# Nanobody edits against a bacterial WbqC family protein

Target, a bacterial WbqC family protein: MKLAIMQPYLFPYLGYFQLMHAVDSFVVYDDVNFIKGGWINRNNILCNGNRQLITLPLLAASPNKLINQIEISSQHKILQSIQQNYRKAPHFESIYPLLESILRYESRNLADFLDFQLRSICAQLDLRPKWHTSSALGKNCELRGQDKVLAICEQLGATEYINLPGGKVLYGPQAFASHGLKLSFIEPRAVSYQQFGNGFLPNLSIIDVMMFNDKEQCAKLLQEYDLG

Starting nanobody, numbered sequentially like the target: QVQLQESGGGLVQAGGSLRLSCAASGNIYDDTPFGWYRQAPGKEREFVAGIRGKNTRYADSVKGRFTISRDNAKNTVYLQMNSLKPEDTAVYYCAAADQFGDRLYWGQGTQVTVSS

In silico complex, binder last:
Amino acid sequence: MKLAIMQPYLFPYLGYFQLMHAVDSFVVYDDVNFIKGGWINRNNILCNGNRQLITLPLLAASPNKLINQIEISSQHKILQSIQQNYRKAPHFESIYPLLESILRYESRNLADFLDFQLRSICAQLDLRPKWHTSSALGKNCELRGQDKVLAICEQLGATEYINLPGGKVLYGPQAFASHGLKLSFIEPRAVSYQQFGNGFLPNLSIIDVMMFNDKEQCAKLLQEYDLG
Amino acid sequence: QVQLQESGGGLVQAGGSLRLSCAASGNIYDDTPFGWYRQAPGKEREFVAGIRGKNTRYADSVKGRFTISRDNAKNTVYLQMNSLKPEDTAVYYCAAADQFGDRLYWGQGTQVTVSS
């Protein structure tokens, strides 16, 4: 059984979903510390050939709080920005209602909102991992880092743990092998697709991907990685 | 894009200490994962230490002797190397994950030579 464990991110980039394509089970890592300036509550969308940062506002967010201890503010302009920037995109009419339903989901809890969002986007992308929530697992909640990941893998009966290449500094193959686990990393390939105009701006939110690519095209983009 | 500049390498006697620095610039966040790697002549590059937020990881060969730390205000990562041994002789490389974790960026390396 192949497993990935990731902090929940706001409308993540393609590589996040490529990781979910590579695994059988996915754990929403809701019981780790919040990270300011990361991607938990922020991402970039396209604006006139440039990146525009969208931010989900939070109440009293702190790196001393777990992601599942943080509340969402009730006011944001994310839907307005999506409409303004993507109204002319080929798949706006089919994708905007999905994004509206996600962003109108009634939860004050950041982790619950992001979990709903990830599941909703995966359904659109025909990704069906077996879902788990880290805080609901019967592991030692005092564990951190690699030890916490190993404990989750053991409890779920994983045989392989898969991460993005940034995880190479966090996880060692010998520690995983000593627990009967294969440690692997996906290698995302460079991709491009038609956006507005003559250029291509890479590394945007999955929103951009879905606005410019139908389900079949998205399925091909989700496969554009190597497993090493 | 991320740019990394190592410094602090040099020649030191066995039992001595050195502190390496890695100045980072570009798309760097407070929780960006960083690592130190080393490569001895004729050997493959190997992991030494990693840091993300409050979490650290060390290779078994350096535990208790080396400490990784980070100054977020300066975007600088340090490797404090104590009780140095001749087998610690290598080029030391700083690595950082990109903003999405899709790749590692590498510095140019700094030479550490431990004489007996």

All structures and binding outcomes here are predictions drawn from modelled interfaces, not measurements.

## F100→Y/D102→M

In the binder's CDR3, F100 lies against target Y13, W39 and N203, and D102 touches target P188. Are these edits likely to make the binder stickier?

Prediction: Yes, likely stickier. Y100 keeps the old contacts and adds hydrogen bonds to target N43 and the N203 backbone. M102 reaches target Y13 as well as P188, nonpolar surfaces that plausibly suit methionine better than aspartate. Either edit could be responsible. This variant becomes the incumbent, the design to beat.

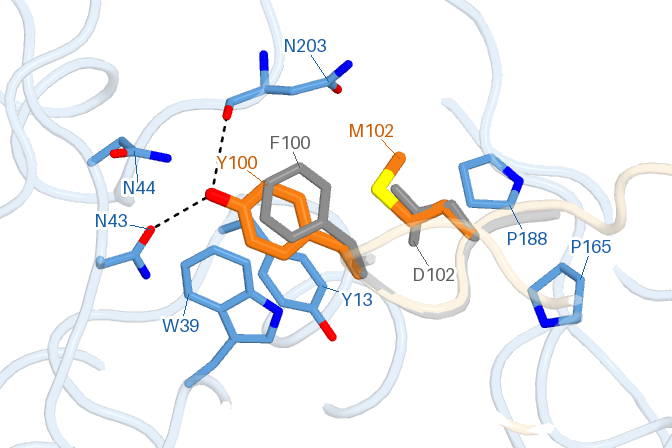
F100→Y/D102→M near target Y13, W39, N43, P188 and N203, with old side chains gray, new ones orange and target residues blue. Dashes in these pictures mark polar contacts in a single prediction; some don't hold up in repeat predictions, and the text doesn't count them.

## Q99→S

Q99 in CDR3 rests on target W39 and hydrogen-bonds to it through its own backbone. Which binds more tightly, this variant or the incumbent?

Prediction: Neither; they look equivalent. Serine gives up the packing but keeps the backbone bond, suggesting that the long side chain adds little. The incumbent stays.

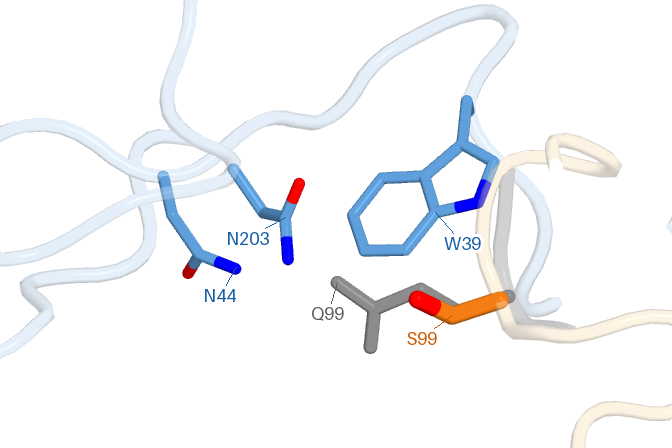
Q99→S with target W39, N44 and N203.

## Y100→L/M102→D

Y100 sits among target Y13, W39, N43 and N203, while M102 touches target Y13 and P188. Are these edits a help, a hindrance or neither?

Prediction: A major hindrance. L100 retains contact with Y13 and N203 but loses W39 and the hydrogen bonds, and D102 loses Y13. New contacts elsewhere do not compensate. Leucine may fill the site less well than a flat ring, though the two edits share the blame. Neither is kept.

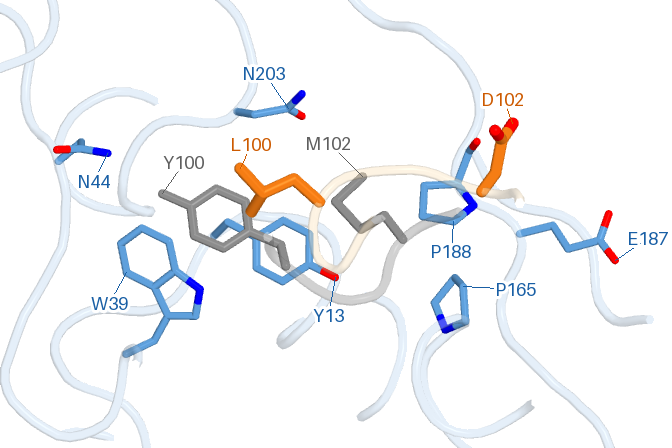
Y100→L/M102→D with target Y13, W39, P188 and N203.

## I51→W/A97→K

I51 in CDR2 only grazes target L170, as A97 in CDR3 does target G166. Is this pair likely to make the binder stickier?

Prediction: No, likely far less sticky. The model finds no reliable binding arrangement, so there are no new contacts to read. Either larger side chain might crowd the interface or disturb the nanobody's fold. The incumbent stands.

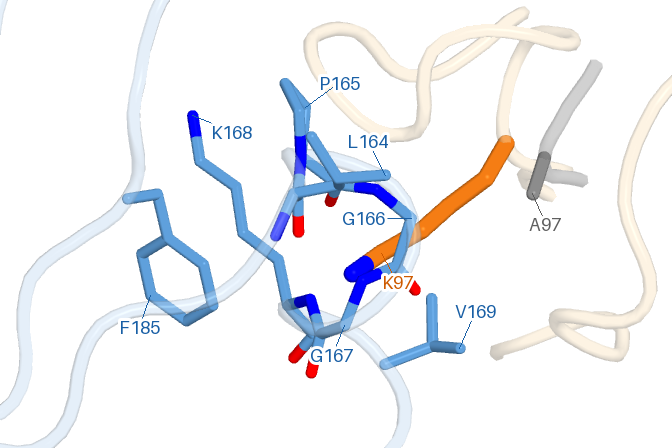
A97→K, overlaid on the incumbent's pose, with target P165, G166, G167 and K168.

## D31→L

D31 in CDR1 lies against target I35. Does the variant or the incumbent bind more tightly?

Prediction: The incumbent, by a wide margin. L31 still touches I35, and binder A97 now meets target G166. However, binder Y37 loses target V169, and Y100 loses its bond to target N43. Pairing leucine with isoleucine looks sensible locally, but these distant changes suggest that it shifts how the binder sits. D31 stays.

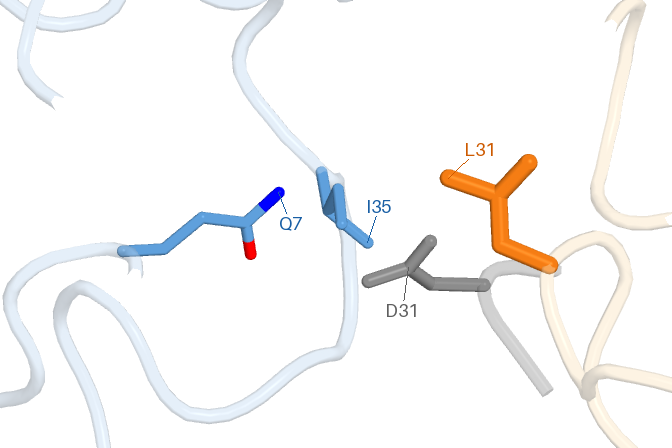
D31→L with target Q7 and I35.

## G35→Q/R52→N/R57→I/Q99→Y

Binder G35 in CDR1 skims target V169. In CDR2, R52 bonds to target Q7 and touches L170, while R57 bonds to the target backbone at K168, L170 and Y171. Q99 rests on target W39. What is the verdict on this set: help, hindrance or neither?

Prediction: A severe hindrance, with no dependable model of the complex. Losing the arginines' hydrogen bonds could matter, as could added bulk at 35 or 99, but the effects cannot be separated. All are discarded.

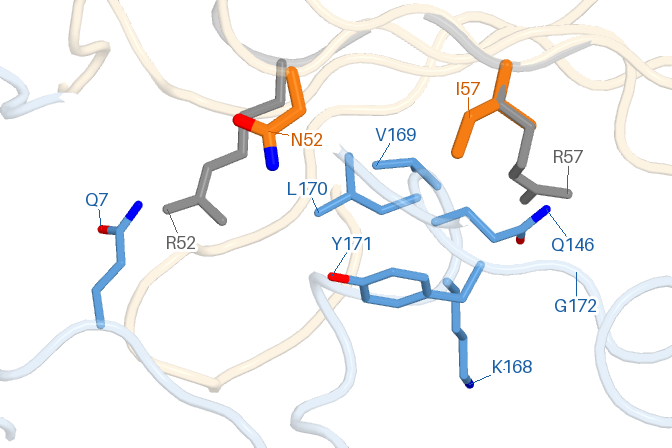
R57→I/R52→N, overlaid on the incumbent's pose, with target Q7, K168, L170 and Y171.

## Y100→R

Y100 lies against target Y13, W39 and N203, with hydrogen bonds to Y13, N43 and N203. Is arginine likely to be stickier here?

Prediction: No, likely less sticky. R100 preserves most of these contacts but loses the N43 bond. That loss may matter less than its character: a flexible, charged chain probably suits this partly aromatic site less well than a rigid ring. Y100 stays.

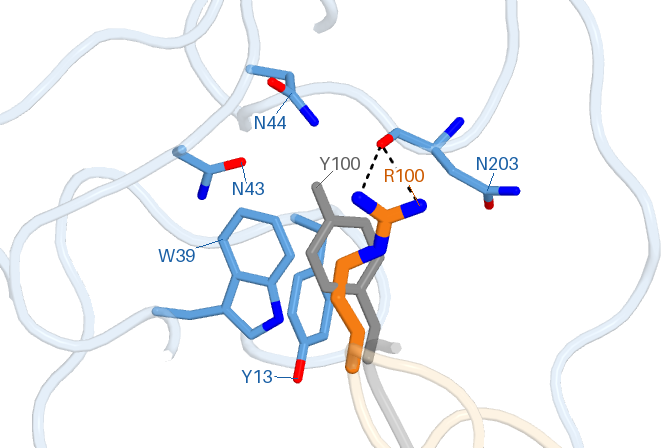
Y100→R with target Y13, W39, N43 and N203.

## Y29→I/F34→M/Q99→S/G101→T

In CDR1, Y29 touches target G38 and W39 and bonds to the latter, while F34 is marginally near target V169. Q99 also meets W39, and G101 pairs backbones with target G166. Which binds more tightly, variant or incumbent?

Prediction: The variant. I29 moves to target G37, M34 remains peripheral, and S99 hydrogen-bonds to W39. T101 lies against target Y13 and N203 and takes over Y100's backbone bond to Y13. Y100 gains a bond to the target S205 backbone, although binder M102 leaves Y13 and binder Y37 leaves V169. A better-seated CDR3 may explain the gain, but no single edit can claim it. This is the new incumbent.

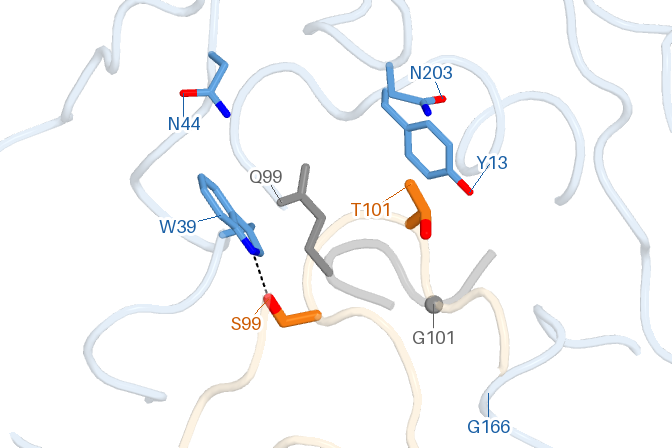
G101→T/Q99→S with target Y13, W39, G166 and N203.

## L104→F

L104 in CDR3 leans on target K168. Does phenylalanine help, hinder or do neither?

Prediction: It hinders greatly. F104 reaches target V169 as well as K168, but binder P33 trades target V169 and L170 for G166, and I29 loses target G37. The larger ring appears to displace CDR1 from its seat. L104 is retained.

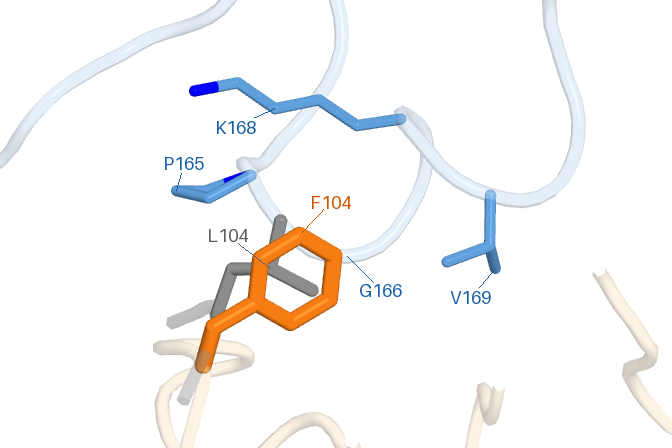
L104→F with target P165, G166, K168 and V169.

## Y100→F

Y100 now nestles among target Y13, W39, N43 and N203, bonding to N43 and the backbones of N203 and S205. Is removing its hydroxyl likely to make the binder stickier?

Prediction: No, likely unchanged. F100 loses the hydrogen bonds, keeps the packing and adds target L204. The ring therefore seems more important than the hydroxyl, consistent with the poorer leucine and arginine variants. The incumbent keeps tyrosine.

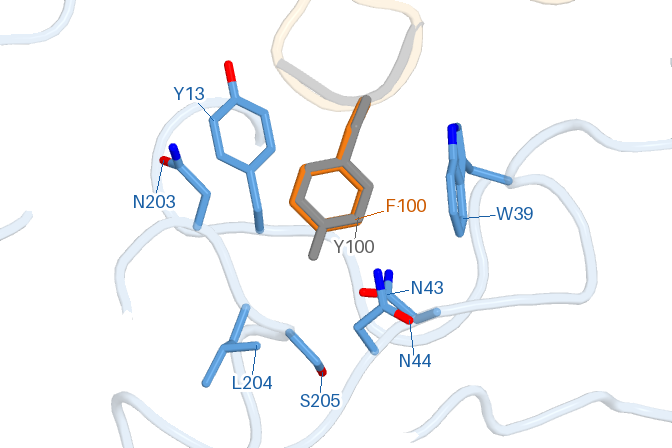
Y100→F with target Y13, W39, N43, N203, L204 and S205.

## I29→S/A97→S/Y100→A/M102→N

I29 touches target G37, A97 grazes target G166, and Y100 occupies the site by target Y13 and W39. M102 lies along target L164 and G166, pairing backbones with G166. Does the variant or the incumbent bind more tightly?

Prediction: The incumbent, by far. S29 and S97 bond to the backbones of G37 and G166 respectively, and N102 bonds to Y13. Yet A100 retains only W39, and binder T101 loses Y13. Losing the ring is a plausible cause, though not isolated here, and the new polar contacts do not rescue the design. Nothing carries forward.

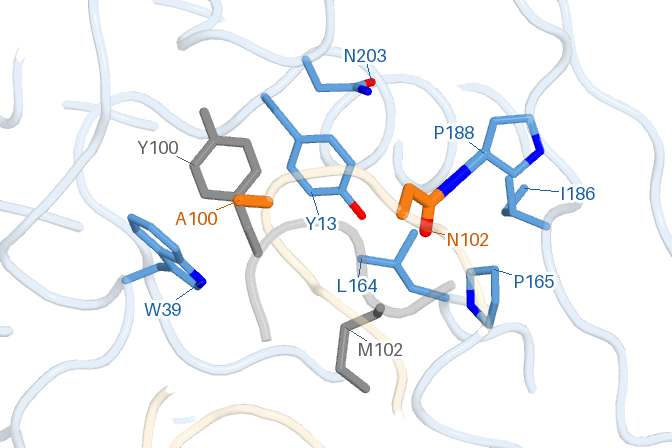
Y100→A/M102→N with target Y13, W39, L164, P188 and N203.

## D31→F/S99→Y/M102→W/R103→Y

D31 touches target I35, S99 bonds to target W39, M102 covers target L164 and G166, and R103 in CDR3 bonds to the target P188 backbone. Are these aromatic replacements a help, a hindrance or neither?

Prediction: A hindrance. Y99 meets target G38 and W39, W102 extends to target G167 and L170, and Y103 touches Y13 and P188 while bonding to N203. However, F31 has no consistent partner, and binder I29 loses target G37. A loosened CDR1 may outweigh the broader CDR3 contact. The incumbent holds.

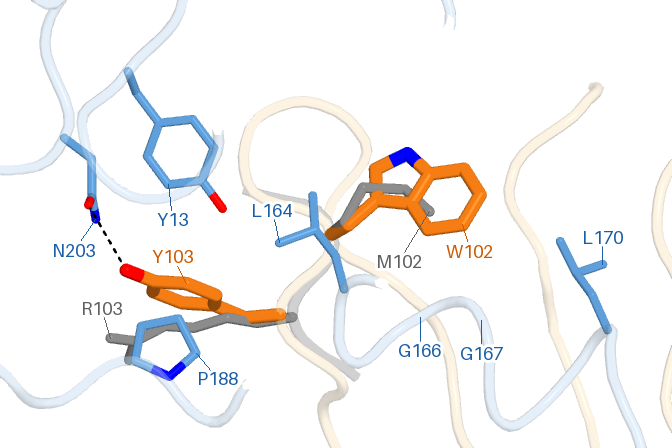
M102→W/R103→Y with target Y13, L164, G166, L170, P188 and N203.

## G50→F/R57→L/S99→V/T101→I

G50 in CDR2 skims target V169, and R57 bonds along the target backbone from K168 to Y171. S99 bonds to target W39, and T101 meets target Y13 and N203. Is this set likely to make the binder stickier?

Prediction: No, likely much less sticky. No trustworthy pose emerges. A ring may not fit where glycine was, and polar side chains disappear at the other positions, but the cause is unresolved. The set is dropped.

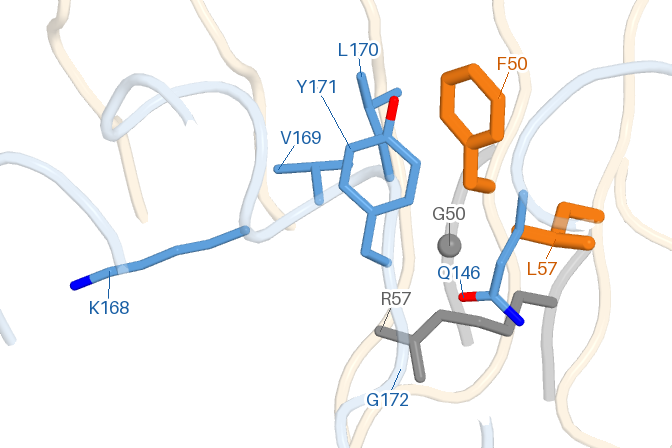
R57→L/G50→F, overlaid on the incumbent's pose, with target K168, V169, L170 and Y171.

## I29→L/D31→S/N55→Y/R57→L

I29 and D31 touch target G37 and I35 respectively. N55 in CDR2 brushes target R144 and G145, and R57 bonds to the target's K168–Y171 backbone. Which binds more tightly, variant or incumbent?

Prediction: Neither; they come out about level. L29 makes only faint contact, while S31 keeps I35. Y55 rests on G145 and bonds to the target Q146 backbone, and L57 lies against Q146 and Y171. These contacts may offset the lost arginine bonds, so R57 appears replaceable in this combination. The incumbent remains.

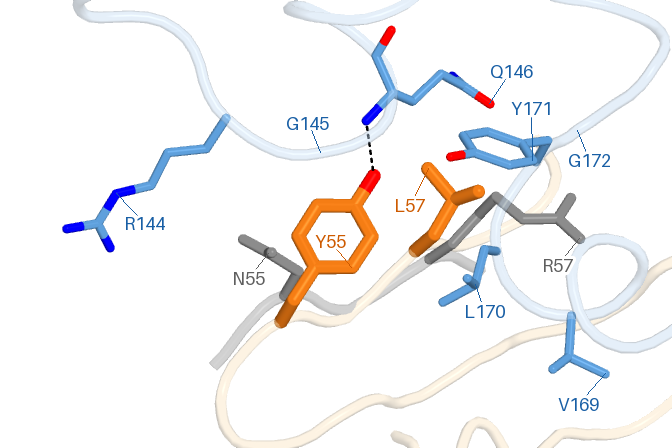
R57→L/N55→Y with target R144, G145, Q146 and Y171.

## I51→G

I51 has only glancing contact with target V169. Is removing its side chain a help, a hindrance or neither?

Prediction: A help. G51 is likewise peripheral, just brushing target V169 and L170, so direct contacts do not explain the gain. Glycine might let CDR2 settle more comfortably. This variant becomes the incumbent.

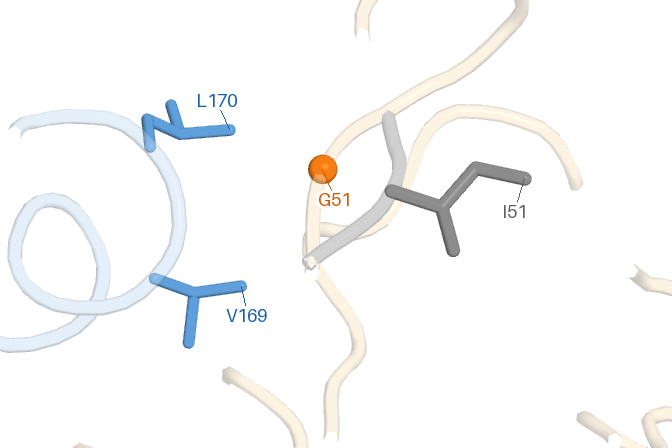
I51→G with target V169 and L170.

## The resulting design

The best design carries Y29→I/F34→M/I51→G/Q99→S/F100→Y/G101→T/D102→M. It is predicted to bind far better than the start, with a confidently modelled interface.

Final sequence: QVQLQESGGGLVQAGGSLRLSCAASGNIIDDTPMGWYRQAPGKEREFVAGGRGKNTRYADSVKGRFTISRDNAKNTVYLQMNSLKPEDTAVYYCAAADSYTMRLYWGQGTQVTVSS

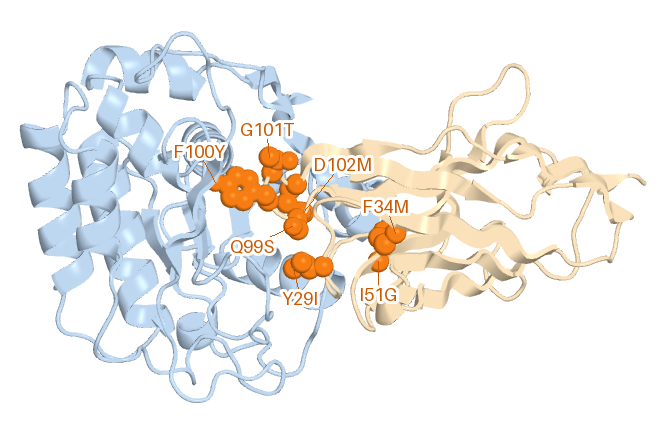
The whole final complex, target pale blue and binder pale orange, with side chains that differ from the start as orange spheres.

## What the target wants

The predictions favor an aromatic ring at binder position 100, either tyrosine or phenylalanine, among target Y13, W39, N43 and N203. Around it, small polar S99 meets W39, T101 meets Y13 and N203, and flexible, nonpolar M102 lies along target L164 and G166. The benefits of T101 and M102 are inferred only from combined edits.

The target's K168–Y171 stretch forms the other main surface. Binder P33, F47, R52 and L104 supply packing there, while Y37 and R57 hydrogen-bond to its backbone. The models favor glycine over isoleucine at 51, and tolerate leucine at 57 in a combination that includes Y55.

They argue against nonaromatic residues at 100, phenylalanine at 104, and large hydrophobic residues at 31, where aspartate or, in combination, serine serves. Enlarging the small binder residues at 35, 50 or 97 also looks risky, though that evidence comes entirely from grouped edits.